# Tuning a minibinder against a Fabeae nucleic acid-binding protein

The target, a nucleic acid-binding protein from Fabeae, or possibly one domain of it: MLLTLKHITLYATVATTKKLIASQFGWYYQACHQCPKAARGDITPFLCETGHFTESEMFRYKIKIEVYHAGKCCKFVFWDKECSQFLGVSAIQKRDTMIEDGIDDPLEFPLALDVFLGLEIAFKVKWHPQ

The starting binder, 91 residues long: NEKEKEKELKRLLKKFIKLNKKYIKRLDRLDEENPNFVVMPYHDGEAQGGGGKSIESLQESAVILRNDKKIRKLTKQMTKLKKQMEKILAQ

Modelled complex:
């Protein structure tokens, strides 16, 4: 009973962002133009799992960050809308800049992403009895 | 014995849930009082971001949470109960 409670407890806490984490696909992904889902492929149109077609390549931010709270770490993802707003540039624009600078590896983070480090942010925490 | 452990865990969990309801009510009031109050959602192992939450608002909300006396008090009480339950479960 205690291990399967429906009343999962939620509270908010403050954590500090410490480290950018390389995901399997890097700092961006090939995306659907209508929804947040991926729409990957070699040949247009690209199909997302929701059933939308995307006629040309579109890219969105996915920034995975390690955060610290009370000596423990967790991983968070900042998604395209909040990243674009914070950085002032779209993922497409930033990717184009990286390619112009000779960097076409999505696993190589732009230096501009270092602005995500050292931030104190509010987030929800779930607690489950083990 | 195991039945006494289970009774104590249920008692502590009831107290924790009551405090958590008060905590959620306080968050709702902070949301009403502060137009930019938001928190980043957390999903087990990896936070799931939702579109529309600015990083600046998350930073402002961190200041609000840090300074709210009711949130501090409830957090201390809930953390104490959580530690008590974790100690019993580790036995």
């Amino acid at each position: 009973m205690l291990l399967t409670l429906k009343h999962i407890t939620l509270y908010a806490t403050v954590a500090t962002t410490k480290k950018l984490i390389a995901s399997q696909f890097g700092w961006y992904y090939q995306a659907c133009h209508q929804c947040p889902k991926a729409a990957r492929g070699d040949i247009t149109p690209f199909l997302c799992e929701t059933g939308h077609f995307t006629e040309s390549e579109m890219f969105r931010y996915k920034i995975k960050i390690e955060v610290y709270h009370a000596g423990k770490c967790c991983k968070f993802v900042f998604w395209d809308k909040e990243c674009s707003q914070f950085l002032g540039v779209s993922a497409i624009q930033k990717r184009d800049t990286m390619i112009e600078d000779g960097i076409d590896d999505p696993l190589e983070f732009p230096l501009a992403l270092d602005v995500f480090l050292g931030l104190e942010i509010a987030f929800k925490v779930k607690w489950h009895p083990q | 014995n195991e039945k006494e452990k289970e009774k104590e865990l249920k008692r502590l969990l009831k107290k924790f849930i009551k405090l958590n309801k008060k905590y959620i009510k306080r968050l709702d009031r902070l949301d009403e009082e502060n137009p930019n109050f938001v928190v980043m959602p957390y999903h087990d192992g990896e936070a799931q971001g939702g579109g529309g939450k600015s990083i600046e608002s998350l930073q402002e909300s961190a200041v609000i949470l840090r300074n709210d006396k009711k949130i501090r008090k409830l957090t201390k009480q809930m953390t104490k109960l959580k530690k008590q339950m974790e100690k019993i479960l580790a036995q």

The site centers on the target's Ala122–Lys124 strand, which pairs with a binder strand at Met40. Beside it lies a hydrophobic target surface including Phe76, Phe78, Phe86, Phe116 and Ile121, partly covered by the binder's second helix. The binder's first helix follows the target's Leu10–Val14 strand.

All structures here are computed, and every verdict on binding is a prediction from a modeled interface score. Each round mutates the template, meaning the best binder so far.

## Round 1

The binder takes phenylalanine in place of Gln48, valine in place of Ser54 and leucine in place of Ala62. Gln48 and Ser54 graze the target's Trp79 and Gln85, respectively, while Ala62 nestles against its Val14, Ile121 and Ala122.

Predicted affinity is far lower, with no reliable pose. Leucine may overfill the space at 62, though the other mutations could also be responsible.

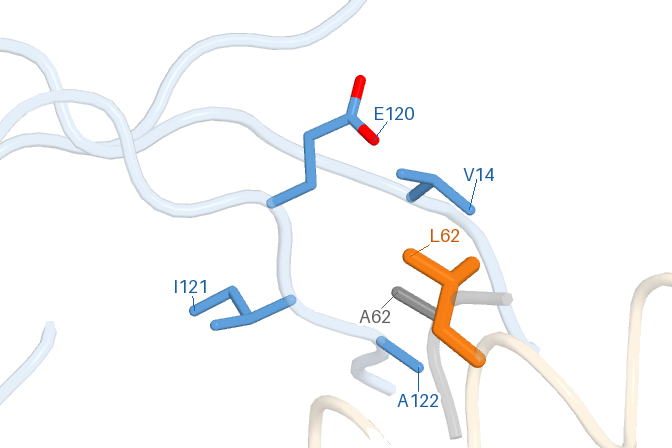
Leucine in place of Ala62 near target Val14, Ile121 and Ala122, with the old side chain gray, the new orange and the target blue. Throughout, dashed lines are the polar contacts of just the one model drawn; some don't hold up in repeat predictions, and the text doesn't count them.

## Round 2

Valine goes in place of Met78, a third-helix residue resting on the target's Tyr11.

The variant is superior by the score and becomes the template. Valine makes no lasting target contact, but the pose shifts: binder Asn20 now meets the target's Tyr11 and Ala12 backbone, and binder Tyr23 reaches its Val14. Removing the long methionine probably lets the first helix settle along this strand.

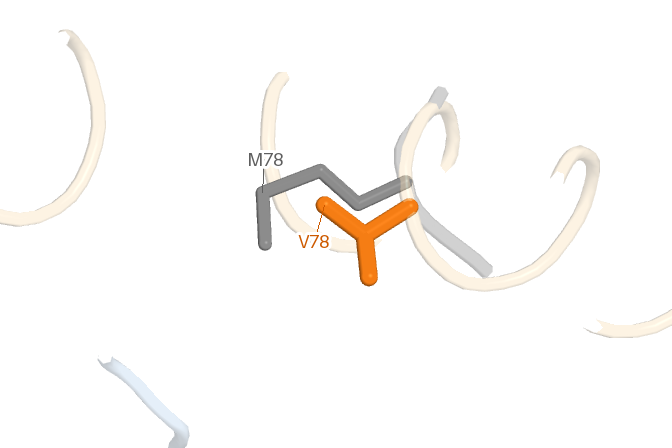
Valine in place of Met78, with the old binder laid onto the new pose.

## Round 3

The third helix receives glutamine in place of Thr75, which brushes the target's His69, and glutamate in place of Leu89, which has no stable contact.

The pair is predicted to be advantageous and is kept. Gln75 hydrogen-bonds to the target's His69, and Glu89 to its Thr4 backbone. Either long polar side chain may help by reaching a partner its predecessor could not.

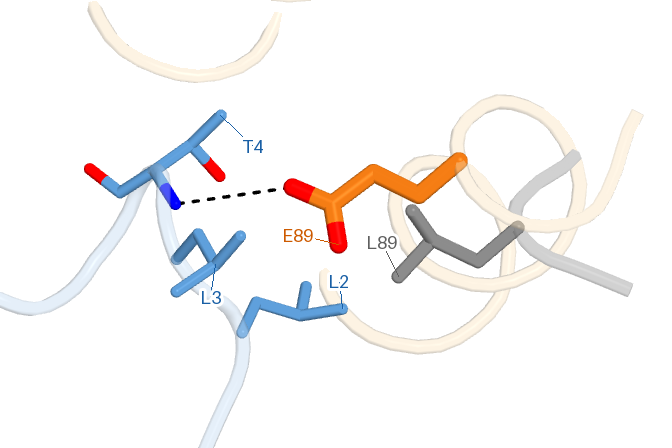
Glutamate in place of Leu89 beside target Leu2, Leu3 and Thr4.

## Round 4

Histidine is tried in place of Gln48, in light contact with the target's Glu82.

The mutation is predicted to be tolerated, scoring about the same, and the template stays. Histidine touches Glu82 just as lightly, suggesting that this side chain contributes little here.

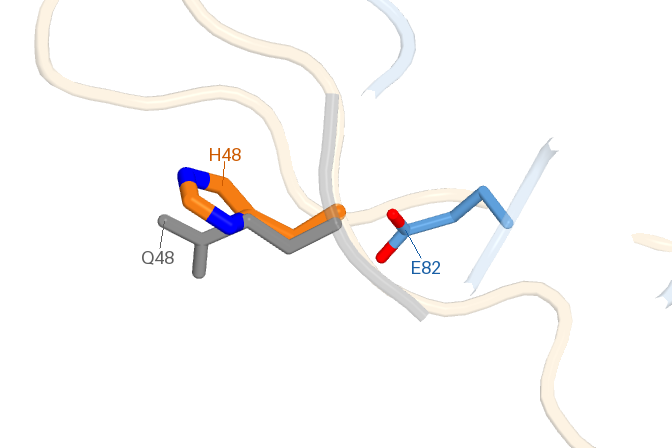
Histidine in place of Gln48 near target Glu82.

## Round 5

This round puts glutamate in place of Ser54, which skims the target's Gln85 and Phe86, and aspartate in place of Glu89, which bonds to its Thr4 backbone.

The result is a much poorer predicted binder, lacking a dependable pose. Aspartate may be too short to reach Thr4, or a charge at 54 may sit badly beside Phe86.

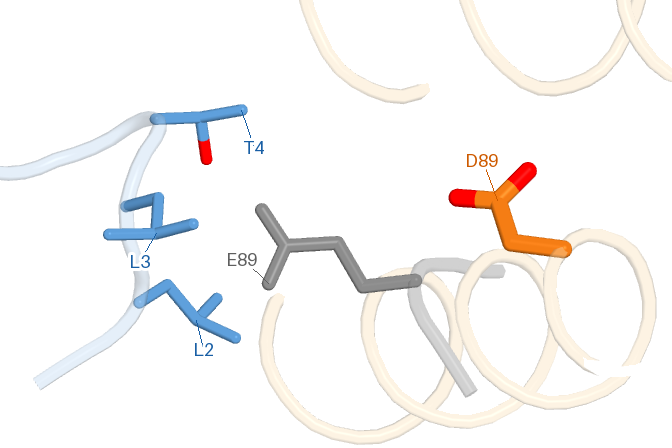
Aspartate in place of Glu89 near target Leu2, Leu3 and Thr4, laid onto the template's pose.

## Round 6

Arginine goes in place of Phe37, which grazes the target's Ala122, and tryptophan in place of Met40. That methionine lies against the target's Phe86, Ile121 and Phe123 while its backbone pairs with Ala122 and Lys124.

These mutations are predicted to be severely damaging, and the placement becomes uncertain. An indole may be too bulky for the pocket, although arginine's effect cannot be separated out.

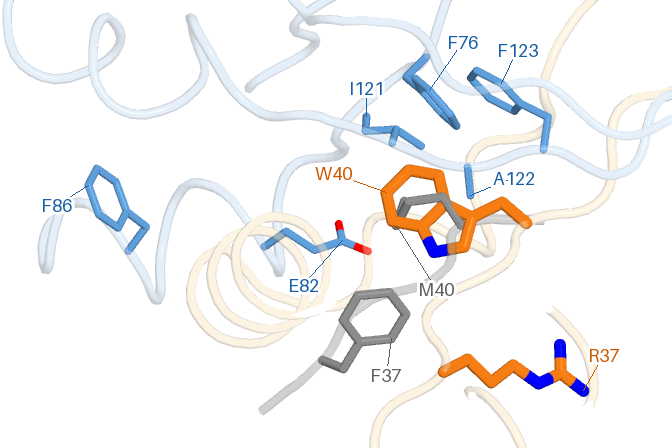
Tryptophan in place of Met40 and arginine in place of Phe37, with target Phe86, Ile121, Ala122 and Phe123.

## Round 7

Leucine goes in place of Tyr23, and tyrosine in place of both Pro41 and Gln48. Tyr23 covers the target's Ala12–Val14, whereas Pro41 and Gln48 only brush its Lys124 and Glu82, respectively.

The variant is far inferior by the score. Tyr41 leans on the target's Lys124, but the pose moves, Leu23 makes only glancing contact, and binder Asn20 loses its bond to the target's Ala12. The tyrosine ring at 23 may be what keeps this helix in register.

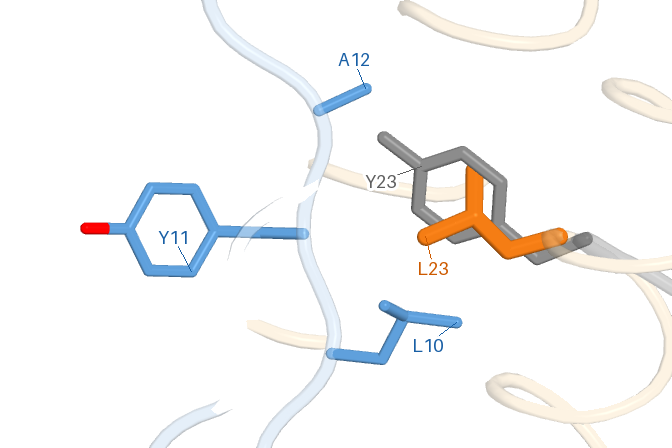
Leucine in place of Tyr23 near target Leu10–Ala12, with the old binder laid onto the new pose.

## Round 8

The first helix takes methionine in place of Asn20, arginine in place of Tyr23 and alanine in place of Ile24. Asn20 hydrogen-bonds to the target backbone at Leu10 and Ala12, Tyr23 covers Ala12–Val14, and Ile24 touches Leu10.

Predicted affinity drops steeply, and no convincing pose emerges. Methionine's side chain cannot replace the amide's hydrogen bonds, and the neighboring mutations probably strip away packing too.

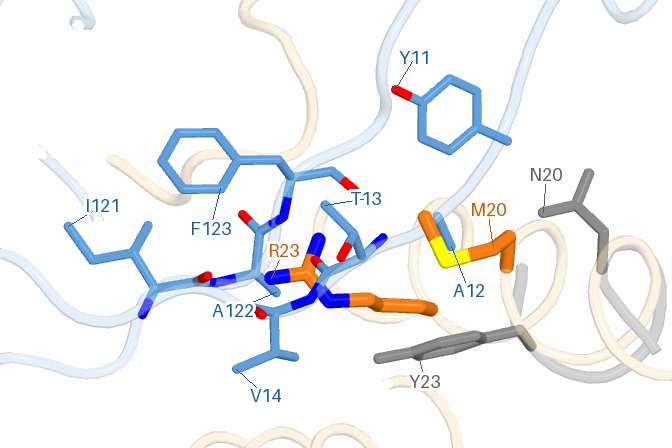
Methionine in place of Asn20 and arginine in place of Tyr23 near target Tyr11–Val14, laid onto the template's pose.

## Round 9

Leucine in place of Tyr23 now comes with asparagine in place of Leu27 and alanine in place of Ser54. The old residues touch the target's Ala12–Val14, its Ala122 and, faintly, its Gln85 and Phe86, respectively.

This is a poorer predicted binder. Asn27 bonds to the target's Thr13 backbone, but Leu23 again makes little contact and binder Asn20 loses its backbone partners. The resemblance to round 7 points toward the missing tyrosine, without isolating it.

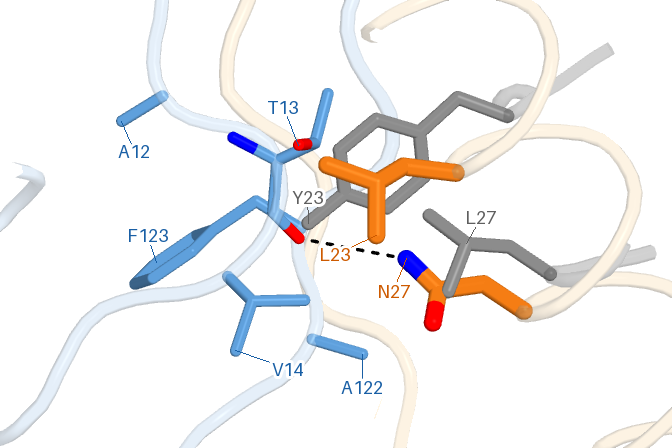
Asparagine in place of Leu27 and leucine in place of Tyr23 beside target Ala12–Val14 and Ala122.

## Round 10

Tryptophan goes in place of His43, which rests on the target's Lys126 and His128, and isoleucine in place of Ser54, at the fringe of its Gln85 and Phe86.

By the score, the variant is inferior. Trp43 keeps the same partners, while Ile54 has no lasting ones. The contacts do not clearly explain the decline.

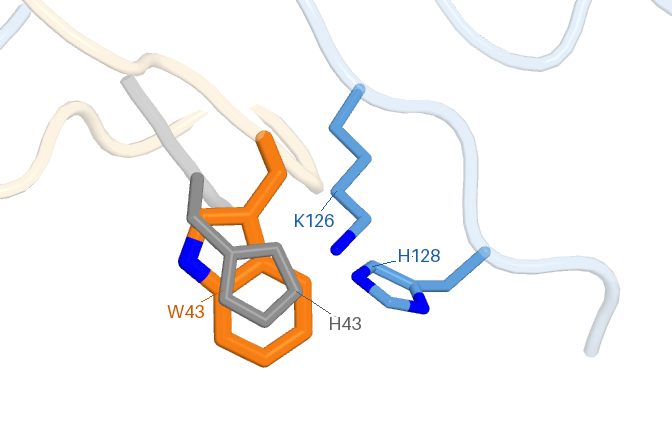
Tryptophan in place of His43 beside target Lys126 and His128.

## Round 11

Proline goes in place of Arg66, a second-helix residue now only grazing the target's Glu120.

The mutation is predicted to be highly damaging, leaving no trustworthy pose. With so little contact to lose, the likely cause is structural: proline lacks an amide hydrogen and disrupts helices.

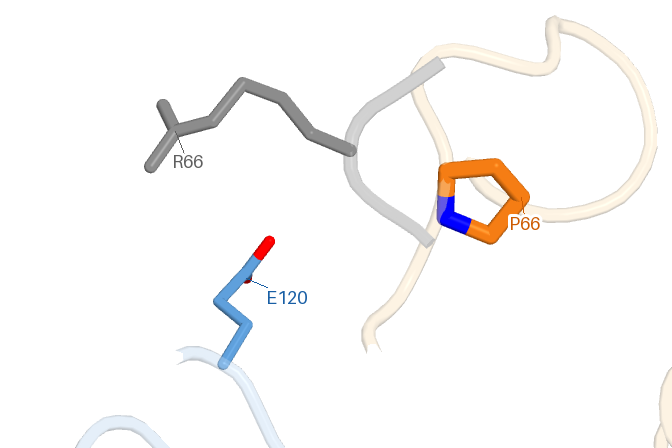
Proline in place of Arg66 near target Glu120, laid onto the template's pose.

## Round 12

The binder takes leucine in place of Met40, glutamate in place of Gly51 and arginine in place of Lys83. Met40 sits among the target's Phe86, Ile121 and Phe123, Gly51 skims its Gln85, and Lys83 has no regular partner.

Predicted affinity is higher, and all three mutations enter the template. Leu40 preserves the strand pairing and trades the target's Phe86 for Phe78. Glu51 forms a salt bridge with the target's Lys81, and Arg83 bonds to its Ala70 backbone. A snug aliphatic fit and the new polar links could each contribute.

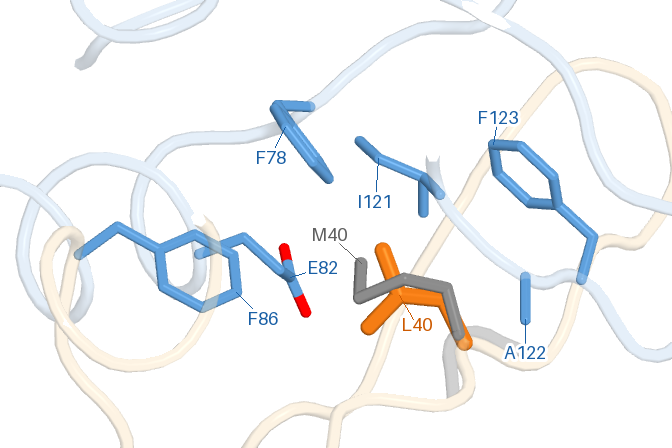
Leucine in place of Met40 among target Phe78, Phe86, Ile121 and Phe123.

## Round 13

Phenylalanine goes in place of Tyr23, glutamate in place of His43 and methionine in place of Glu89. Tyr23 covers the target's Ala12–Val14 and hydrogen-bonds to the Val14 backbone. His43 touches the target's Lys126 and His128, and Glu89 now just brushes its Met1 and Leu2.

The variant is a far poorer predicted binder. Glu43 gains a salt bridge to the target's Lys126, but the pose shifts, taking Phe23 to its Tyr11 and Met89 to its Gln130. Losing the tyrosine hydroxyl may help unseat the first helix.

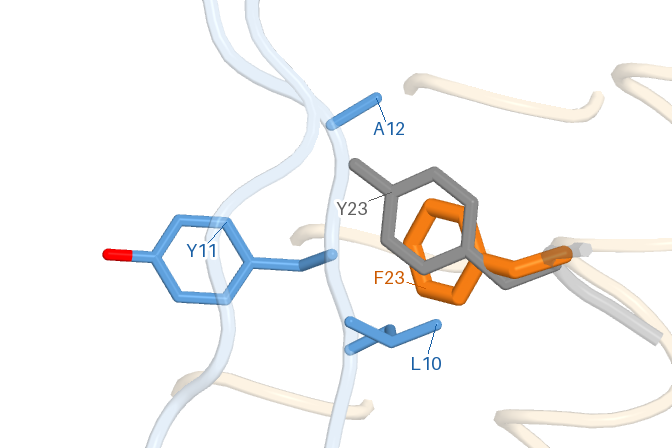
Phenylalanine in place of Tyr23 near target Leu10–Ala12, with the old binder laid onto the new pose.

## Round 14

Valine goes in place of Gly50, a loop residue whose backbone hydrogen-bonds to the target's Gln85.

Predicted affinity is much lower. Val50 finds the target's Val77 and Phe78, but the binder shifts and its first helix loses contacts with the target's Ile8 and Tyr11. The loop probably needs glycine's freedom to hold its earlier path.

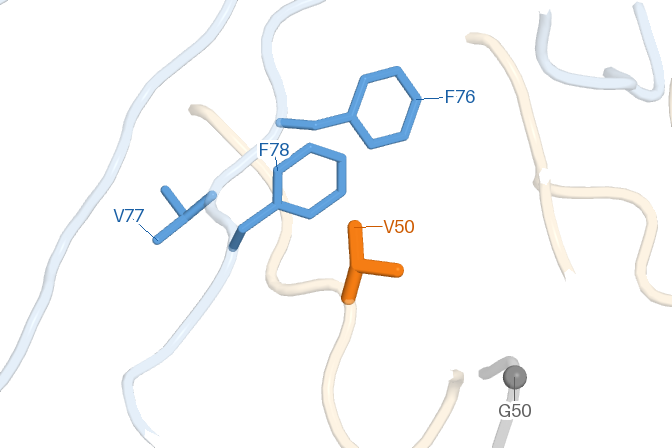
Valine in place of Gly50 near target Phe76–Phe78, with the old binder laid onto the new pose.

## Round 15

This round puts glutamate in place of Pro41, glycine in place of Ser54 and isoleucine in place of Thr79. Pro41 grazes the target's Lys124, Ser54 grazes its Gln85 and Phe86, and Thr79 hydrogen-bonds to its His69.

The combination is superior by the score and is carried forward. Ile79 lies against the target's His69 and Ala70, and the end of the third helix gains contacts with its Leu2, Leu3 and Leu5. Glu41 and Gly54 remain peripheral. Better seating of that helix is plausible, though favorable charge at 41 or flexibility at 54 may also count.

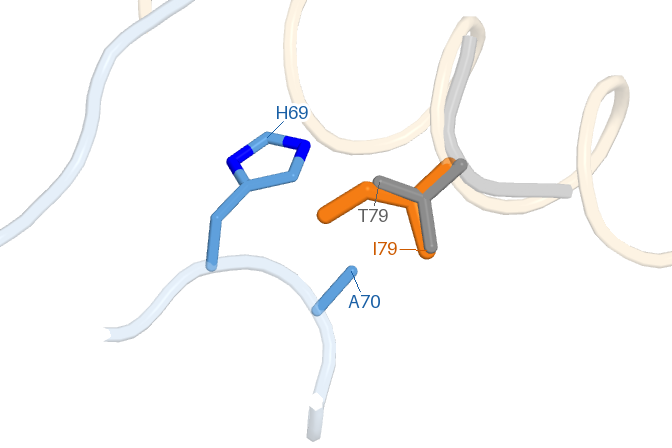
Isoleucine in place of Thr79 beside target His69 and Ala70.

## Round 16

Methionine goes in place of Lys53, which skims the target's Gln85 and Phe86, and valine in place of Ile55. That isoleucine touches the target's Val115 and Phe116 and shares a backbone hydrogen bond with its Phe86.

The pair is predicted to be strongly damaging. Met53 stays marginal, while Val55 keeps the backbone bond and Val115 but loses Phe116. The shorter side chain may leave this hydrophobic patch underfilled.

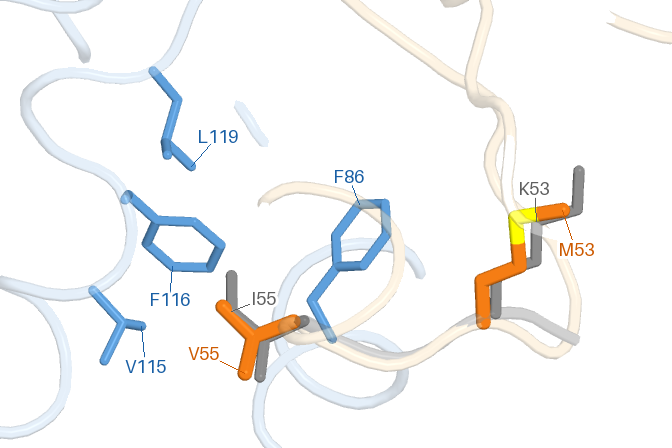
Valine in place of Ile55 and methionine in place of Lys53, with target Phe86, Val115 and Phe116.

## Round 17

Leucine goes in place of both Phe16 and Ile24, and glycine in place of Glu51. Phe16 lies against the target's Leu5, Ile8 and Tyr11, Ile24 touches its Leu10, and Glu51 pairs with its Lys81.

The variant is greatly inferior by the score and cannot be placed reliably. Earlier templates docked with glycine at 51, so suspicion falls mainly on altered packing along the first helix.

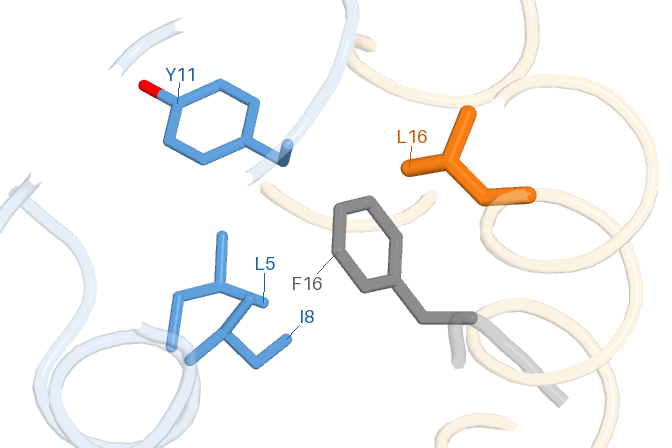
Leucine in place of Phe16 near target Leu5, Ile8 and Tyr11, laid onto the template's pose.

## What this target wants

The best design comes from round 15 and includes the mutations of rounds 2, 3 and 12: NEKEKEKELKRLLKKFIKLNKKYIKRLDRLDEENPNFVVLEYHDGEAQGGEGKGIESLQESAVILRNDKKIRKLQKQVIKLKRQMEKIEAQ

It is a far better predicted binder than the start, with a confidently modeled interface.

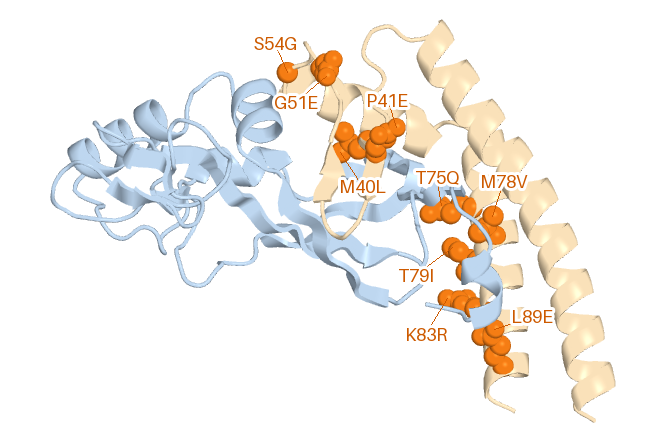
The final complex, with the target pale blue, the binder pale orange and side chains that differ from the start as orange spheres.

The predictions favor a binder that pairs its backbone with the target's Ala122–Lys126 strand and places a medium-sized hydrophobic residue, such as Leu40, against the target's Phe78, Ile121 and Phe123. Binder Ile55 and Leu58 cover the adjoining patch around the target's Phe116.

Along the target's Leu5–Val14 stretch, the favored binder helix offers aromatic Phe16, the amide of Asn20, the ring and hydroxyl of Tyr23, and aliphatic Ile24. Valine is preferred to methionine at binder position 78. At the rim, the better predicted designs carry Glu51 by the target's Lys81, Ile79 by its His69 and Glu89 by its Thr4 backbone, though none was tested alone.

The clearest things to avoid, by these predictions, are proline at binder position 66 and valine at the loop's Gly50. Extra bulk at 40 or 62, a shorter side chain at 55 and replacement of Tyr23 also look unfavorable, but those mutations always came with others.